Q: The target is a DUF3253 domain-containing protein from Alphaproteobacteria: MSDPLDALEAAILRLVTERGPGGTISPTDAARAVGGDHPDGWGPLMQPARKIAVRLMKEGRLVITRKGKPVDPDDFRGVYRLSLPSGE

The starting design is a 92-residue minibinder: QLTKAMIKFAKRLASKDFFYGFIEEEFEDEDPEDLTEEEILDAIEILFSFYKGAKEYLKVFKKSGDKKIAKNLKKAIKKLKKLLKKYKKKLQ

Predicted complex (target, then binder):
Amino acid sequence: MSDPLDALEAAILRLVTERGPGGTISPTDAARAVGGDHPDGWGPLMQPARKIAVRLMKEGRLVITRKGKPVDPDDFRGVYRLSLPSGE
Amino acid sequence: QLTKAMIKFAKRLASKDFFYGFIEEEFEDEDPEDLTEEEILDAIEILFSFYKGAKEYLKVFKKSGDKKIAKNLKKAIKKLKKLLKKYKKKLQ
């Protein structure tokens, strides 16, 4: 069986790729894909999703944005969205 | 009837670590005037989902007599309601 964290990472990468350049997803979209539509399934996945997104951004594979701009992956708070790196 | 998932989620919502570590830092300290409309809607969706879940489980835990969880769920509901009002105000 796949690790739930591996499934979450795969969901993030799949969904942002499906949205394509110029589009964004919320981390909730990925959490629901793994944990289901009820918040008792997806809610606990939100903090792991954040950690995965930060790692992927540091690897150059994902961009975390707030207010339409890339965040500092080591120092940000609040609601965020995810997108493909620009100029891929 | 209570499931393992319902109990786990209710305890998580009632925990001070989740509430102060996640909800407060991610939503309460944020100024929604600076967020995009997409980000405001994302916040409302998350907050409303937790609010509805907490209300649902409060009914269950009041009947079961677990007063500590019920008390903490009431506190979570009150704060989530306040946060929802804060974020919805920006949409108008």

What is the site like?

A: The target offers a nonpolar patch around Pro39, Trp42 and Met46, with acidic Asp40 beside it, and a basic stretch including Arg32, Arg66, Lys67, Arg77 and Arg81. The binder's three helices bring phenylalanines to the patch and acidic side chains to the arginines. All structures and binding effects here are computed, not measured.

Q: What does alanine in place of the binder's Ile46, in helix 3, do?

A: Computed binding holds level. Isoleucine rests against the target's Trp42 and alanine hardly reaches it, so bulk here seems dispensable. The starting design remains the running best.

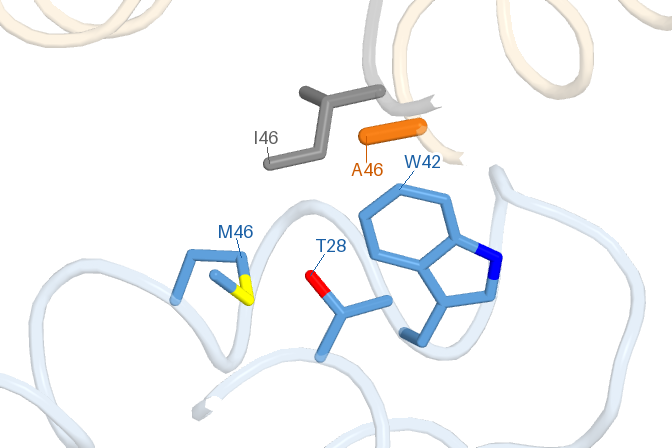
Alanine in place of Ile46 near the target's Thr28, Trp42 and Met46, with the old side chain gray, the new orange and target residues blue, as in all close-ups. Each close-up shows one of several predicted models, with close polar atoms joined by dashes; the description keeps to bonds found in a majority of the models.

Q: And aspartate in place of Glu45, next door?

A: Computed binding goes up, making this the running best. Both acids form a salt bridge with the target's Arg32, and the binder's Ile46 now also meets the target's Thr28. The shorter side chain may hold the charge pair with less flexibility.

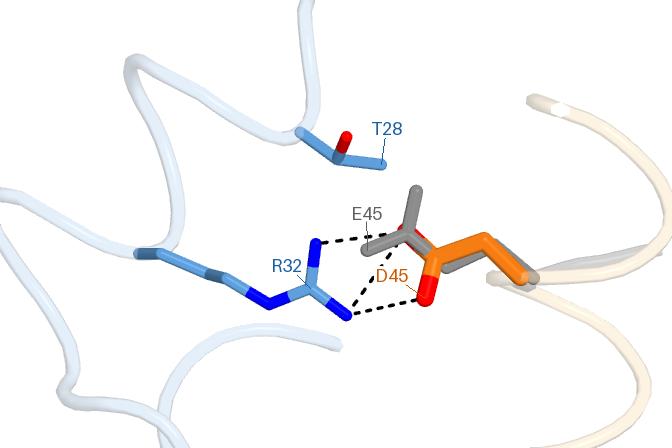
Aspartate in place of Glu45, with the target's Thr28 and Arg32.

Q: What about tryptophan in place of Glu25, serine in place of Thr36, glycine in place of Asp45 and phenylalanine in place of Tyr57, together?

A: The design is predicted to bind far worse, with no reliable placement on the target. Glycine removes the acid that pairs with the target's Arg32, and phenylalanine lacks the hydroxyl for hydrogen bonding to its Asp40. Either could matter, but no single mutation can be blamed.

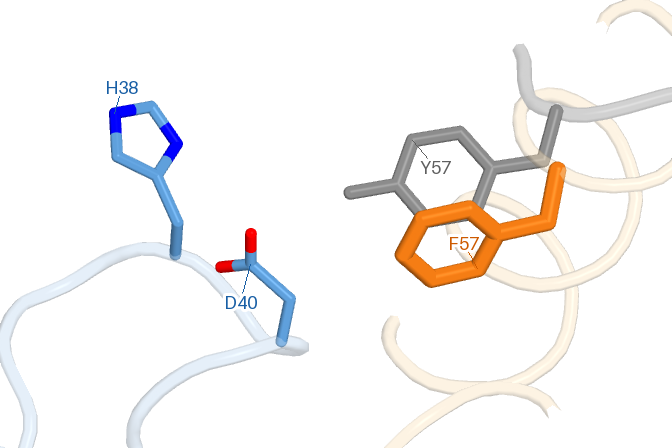
Phenylalanine in place of Tyr57, with the target's His38 and Asp40.

Q: How does leucine in place of Asp42, in helix 3, fare?

A: It is predicted to be damaging. Aspartate forms a salt bridge with the target's Arg81, whereas leucine lies against its Ser26. That contact apparently cannot replace the charge pair.

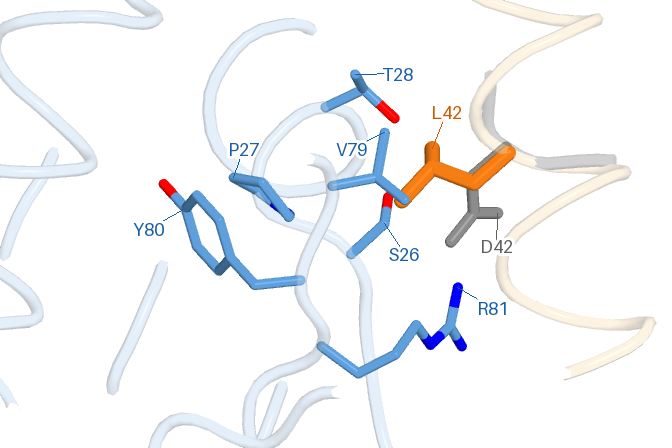
Leucine in place of Asp42, with target residues including Ser26, Val79 and Arg81.

Q: Lysine in place of Glu25, in helix 2?

A: The charge reversal is predicted to be tolerated, without gain. Glutamate only grazes the target's Arg77, and lysine only grazes Arg77 and Gly78, so there seems little to lose in this design.

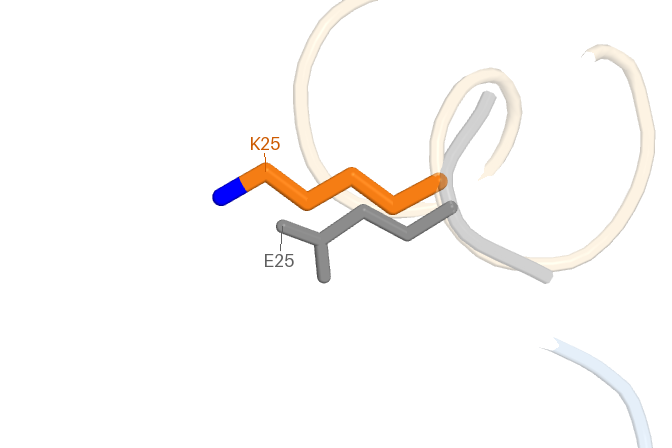
Lysine in place of Glu25, with no target residue close enough to draw.

Q: Glycine in place of Asp34, in the loop before helix 3?

A: Computed binding barely moves. Contact with the target's Lys67 fades at this position, but the backbone of the binder's Glu33 gains a hydrogen bond to that lysine, perhaps compensating.

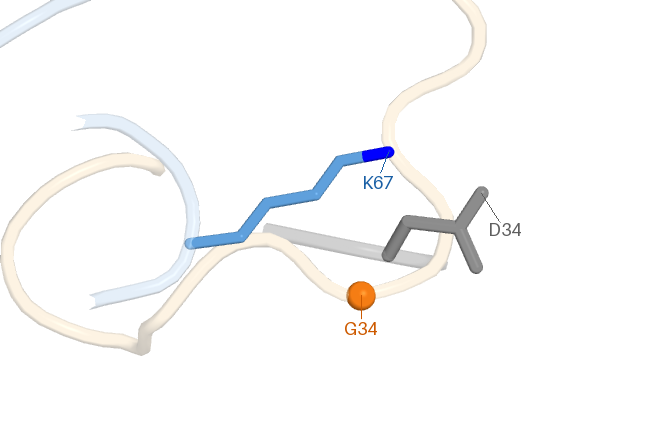
Glycine in place of Asp34, with the target's Lys67.

Q: Tyrosine in place of Phe22, in helix 2?

A: The design is predicted to bind about equally well. Either ring sits against the target's Met46, and tyrosine also reaches Gln47, to no evident benefit.

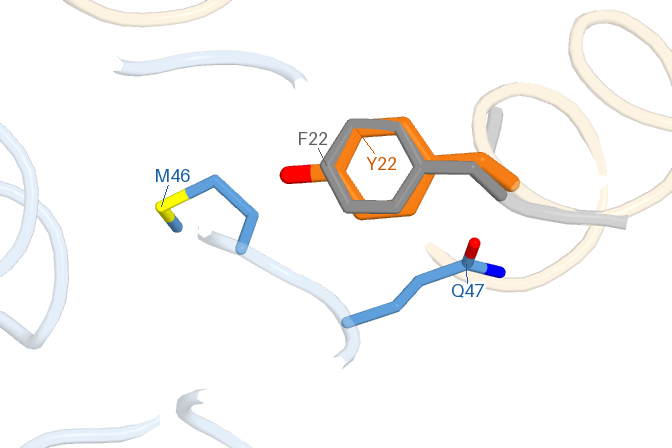
Tyrosine in place of Phe22, with the target's Met46 and Gln47.

Q: Arginine in place of Glu39, in helix 3?

A: Computed binding goes down sharply, and no dependable complex emerges. Glutamate lies against the target's Arg66 and Val79 and hydrogen bonds to the backbone of Lys67. Arginine cannot accept that bond, and probably brings unwelcome positive charge to this basic spot.

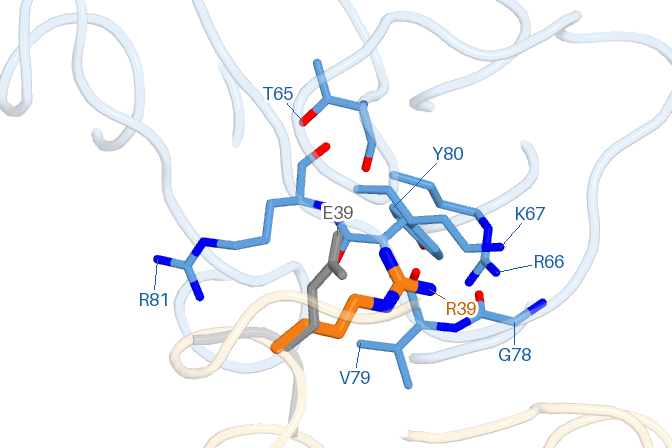
Arginine in place of Glu39, laid onto the earlier design's pose, with target residues including Arg66, Lys67 and Val79.

Q: Tyrosine in place of Asp29, in the loop after helix 2?

A: This is predicted to be neutral. A salt bridge with the target's Arg77 gives way to tyrosine lying against the same arginine, apparently an even trade.

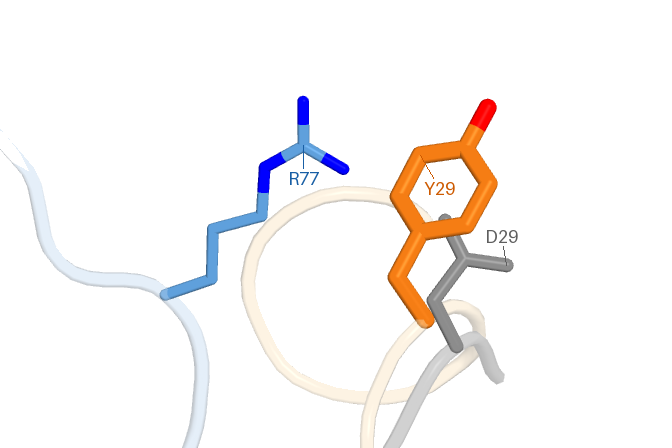
Tyrosine in place of Asp29, with the target's Arg77.

Q: Asparagine in place of Asp34?

A: Computed binding is essentially unchanged. Like glycine, asparagine only brushes the target's Lys67, suggesting that this design does not depend on aspartate's closer contact.

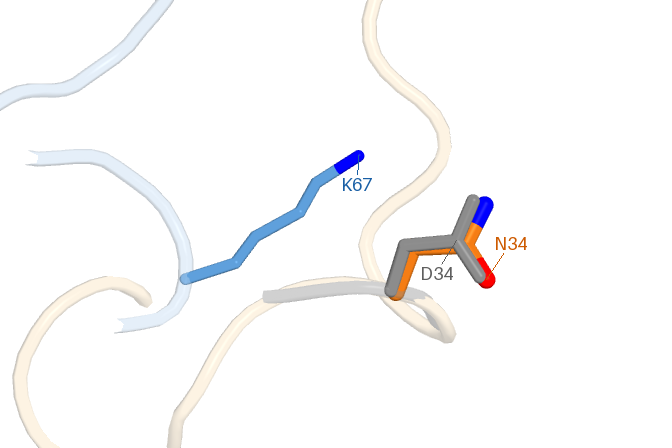
Asparagine in place of Asp34, with the target's Lys67.

Q: Isoleucine in place of Glu26, in helix 2?

A: The design is predicted to bind better and becomes the running best. Glutamate pairs with the target's Arg50 in the starting design, but by this stage merely rests against Gly78. Isoleucine meets the target's Val79, plausibly a better nonpolar match.

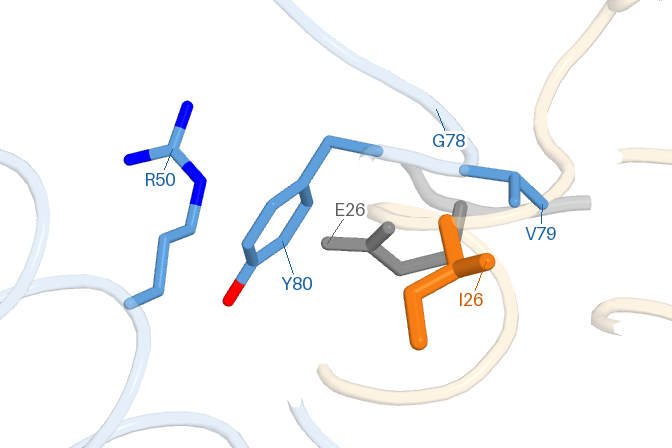
Isoleucine in place of Glu26, with the target's Arg50, Gly78, Val79 and Tyr80.

Q: Phenylalanine in place of Ser49, in helix 3?

A: It is predicted to be severely damaging. Serine hydrogen bonds to the target's Arg32 and nestles against Pro39 and Trp42. Phenylalanine still touches Arg32 and Trp42 but loses the bond, and both it and the binder's Phe50 lose Pro39. The ring is probably too large for the space.

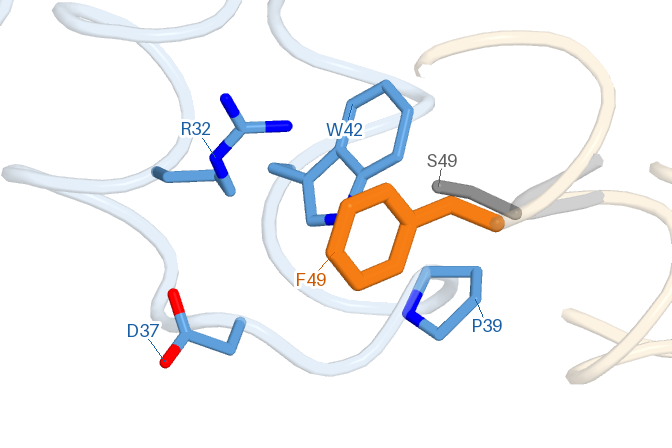
Phenylalanine in place of Ser49, with the target's Arg32, Asp37, Pro39 and Trp42.

Q: What about combining leucine in place of Phe27, asparagine in place of Glu28, arginine in place of Glu38 and valine in place of Ile46?

A: Computed binding goes up, and all of them carry into the new running best. Leucine, like phenylalanine, makes only glancing contact, and valine keeps the target's Trp42 while losing Thr28. Asparagine gives up a salt bridge with the target's Arg77, but the binder's Glu24 gains one. The binder's Ile26 adds contact with the target's Met46 and a backbone hydrogen bond with Val79.

Arg38, however, replaces a salt bridge to the target's Arg81 with like charges close together. A better seating of helix 2 may outweigh that, but no mutation can be credited alone.

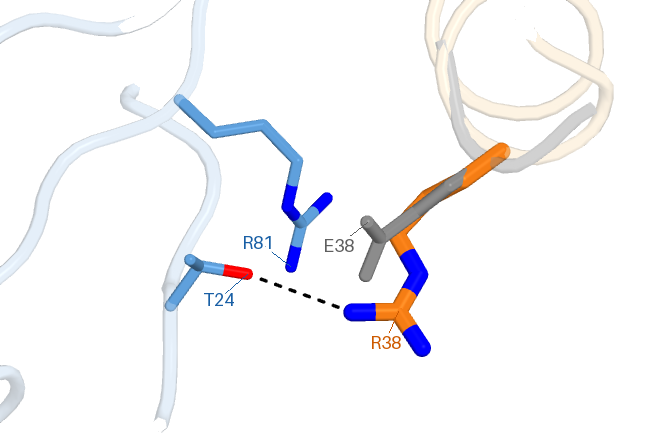
Arginine in place of Glu38, with the target's Thr24 and Arg81.

Q: Leucine in place of Arg12, in helix 1?

A: The design is predicted to bind worse. Both side chains touch the target's Pro44, but the binder's Glu25 loses a hydrogen bond to the target's Gln47, and Ile26 leaves Met46. The cost may be indirect, through helix 2.

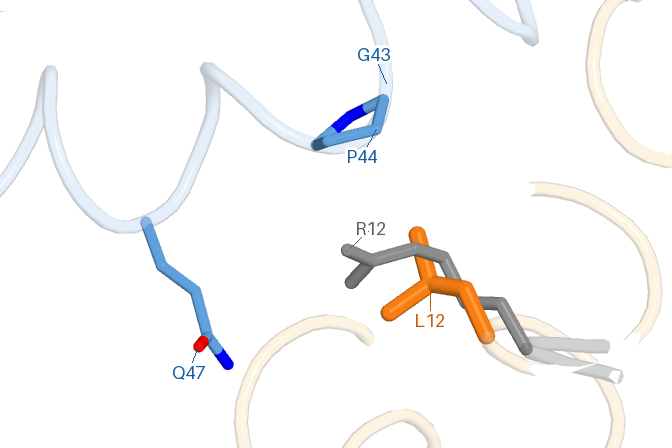
Leucine in place of Arg12, with the target's Gly43, Pro44 and Gln47.

Q: Asparagine in place of Glu25?

A: Computed binding goes down. In this running best, glutamate forms a salt bridge with the target's Arg50 and hydrogen bonds to Gln47 and, backbone to backbone, Gly78. Shorter, neutral asparagine only skims Arg77 and Gly78. Lysine was probably tolerated earlier because that design lacked this network.

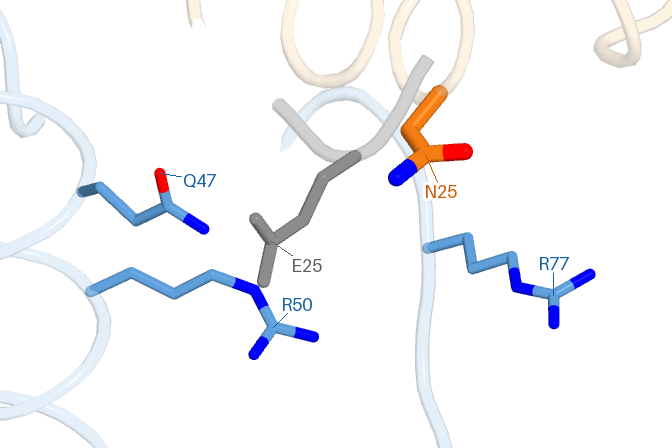
Asparagine in place of Glu25, with the target's Gln47, Arg50 and Arg77.

Q: Phenylalanine in place of Asp17, in helix 2?

A: This mutation is predicted to be damaging. Neither residue makes lasting contact with the target. The binder's Glu24 loses its salt bridge with the target's Arg77 while other contacts form, but the cause is unclear.

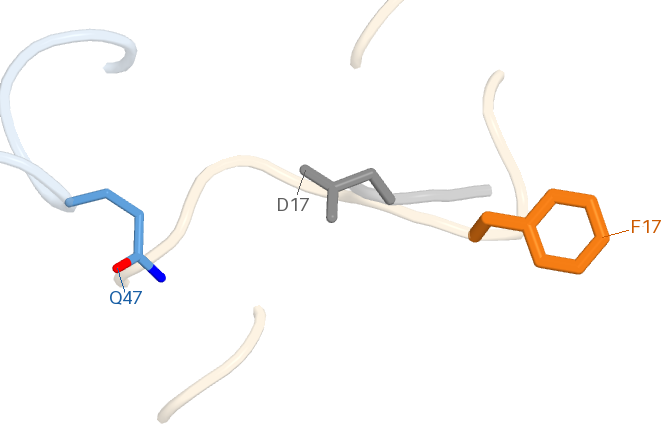
Phenylalanine in place of Asp17, with the target's Gln47.

Q: Glycine in place of Asp34 again, on the present running best?

A: This time computed binding goes down. Asp34 now makes a backbone hydrogen bond to the target's Lys67, which glycine hardly touches, and helix 2 loses contacts with the target's Gln47 and Arg77. Glycine's flexibility may matter more once the loop is anchored here.

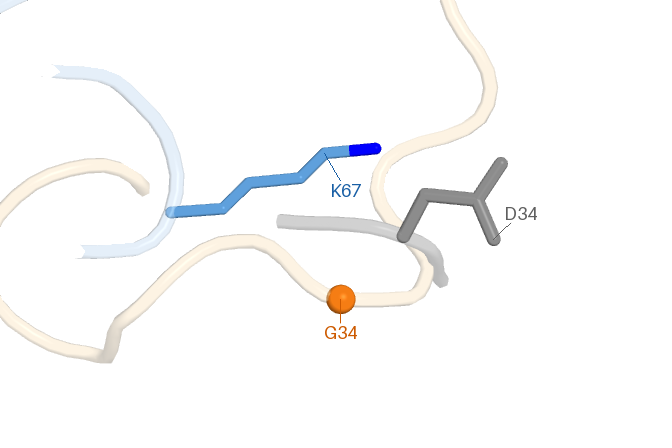
Glycine in place of Asp34, beside the target's Lys67.

Q: Tyrosine in place of Phe18, in helix 2?

A: The design is predicted to bind worse. Phenylalanine has no persistent target contact, and tyrosine just brushes the target's Gly43 and Pro44. The binder's Ile26 loses the target's Met46 and Tyr57 its hydrogen bond to His38, so the hydroxyl may shift the fit.

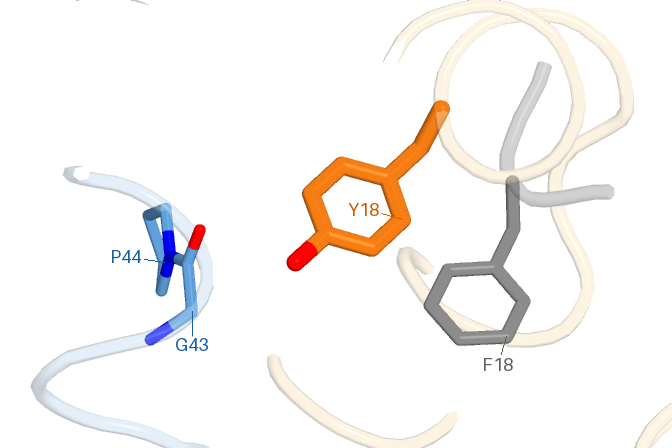
Tyrosine in place of Phe18, with the target's Gly43 and Pro44.

Q: Glutamate in place of Met6, in helix 1?

A: Computed binding goes down steeply. Methionine has no steady contact, but glutamate puts a negative charge near the target's Asp40. Repulsion is a likely cause, and losing a nonpolar side chain may also unsettle the binder's fold.

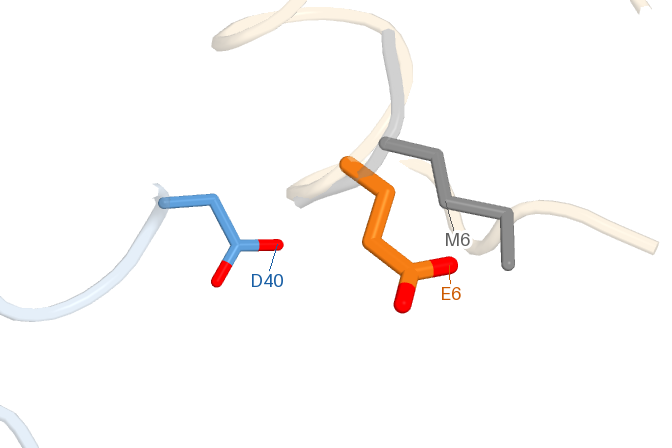
Glutamate in place of Met6, with the target's Asp40.

Q: Which design is best overall?

A: The one carrying Ile26, Leu27, Asn28, Arg38, Asp45 and Val46. It has a confidently modelled interface and is predicted to bind far better than the start: QLTKAMIKFAKRLASKDFFYGFIEEILNDEDPEDLTEREILDAIDVLFSFYKGAKEYLKVFKKSGDKKIAKNLKKAIKKLKKLLKKYKKKLQ

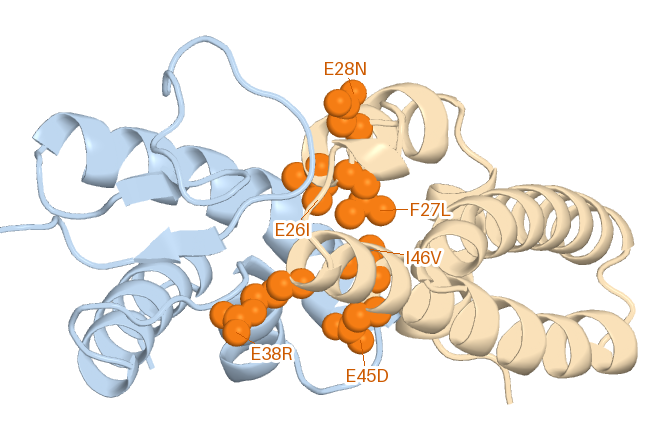
The final complex, target pale blue and binder pale orange, with side chains that differ from the start as orange spheres.

Q: What does this target want from a binder?

A: The predictions favor acids facing its basic residues: the binder's Glu39 at the target's Lys67 backbone, Asp42 at Arg81, Asp45 at Arg32 and, once helix 2 is seated to allow it, Glu25 at Arg50. They favor nonpolar Ile26 by the target's Met46 and Val79, and small, polar Ser49 between Arg32 and Trp42.

The binder's Phe9, Phe22 and Phe50 cover the nonpolar patch, and Tyr57 hydrogen bonds to the target's His38 and Asp40, though their individual worth is not established. Position 46 seems to need little bulk.

The predictions disfavor a positive charge at binder position 39, leucine at 42, a large ring at 49 and an acid at 6, near the target's Asp40. They also favor keeping Arg12, Asp17, Phe18 and Asp34 in the final design: even residues with little target contact can matter, and a mutation tolerated in one design can be costly in another.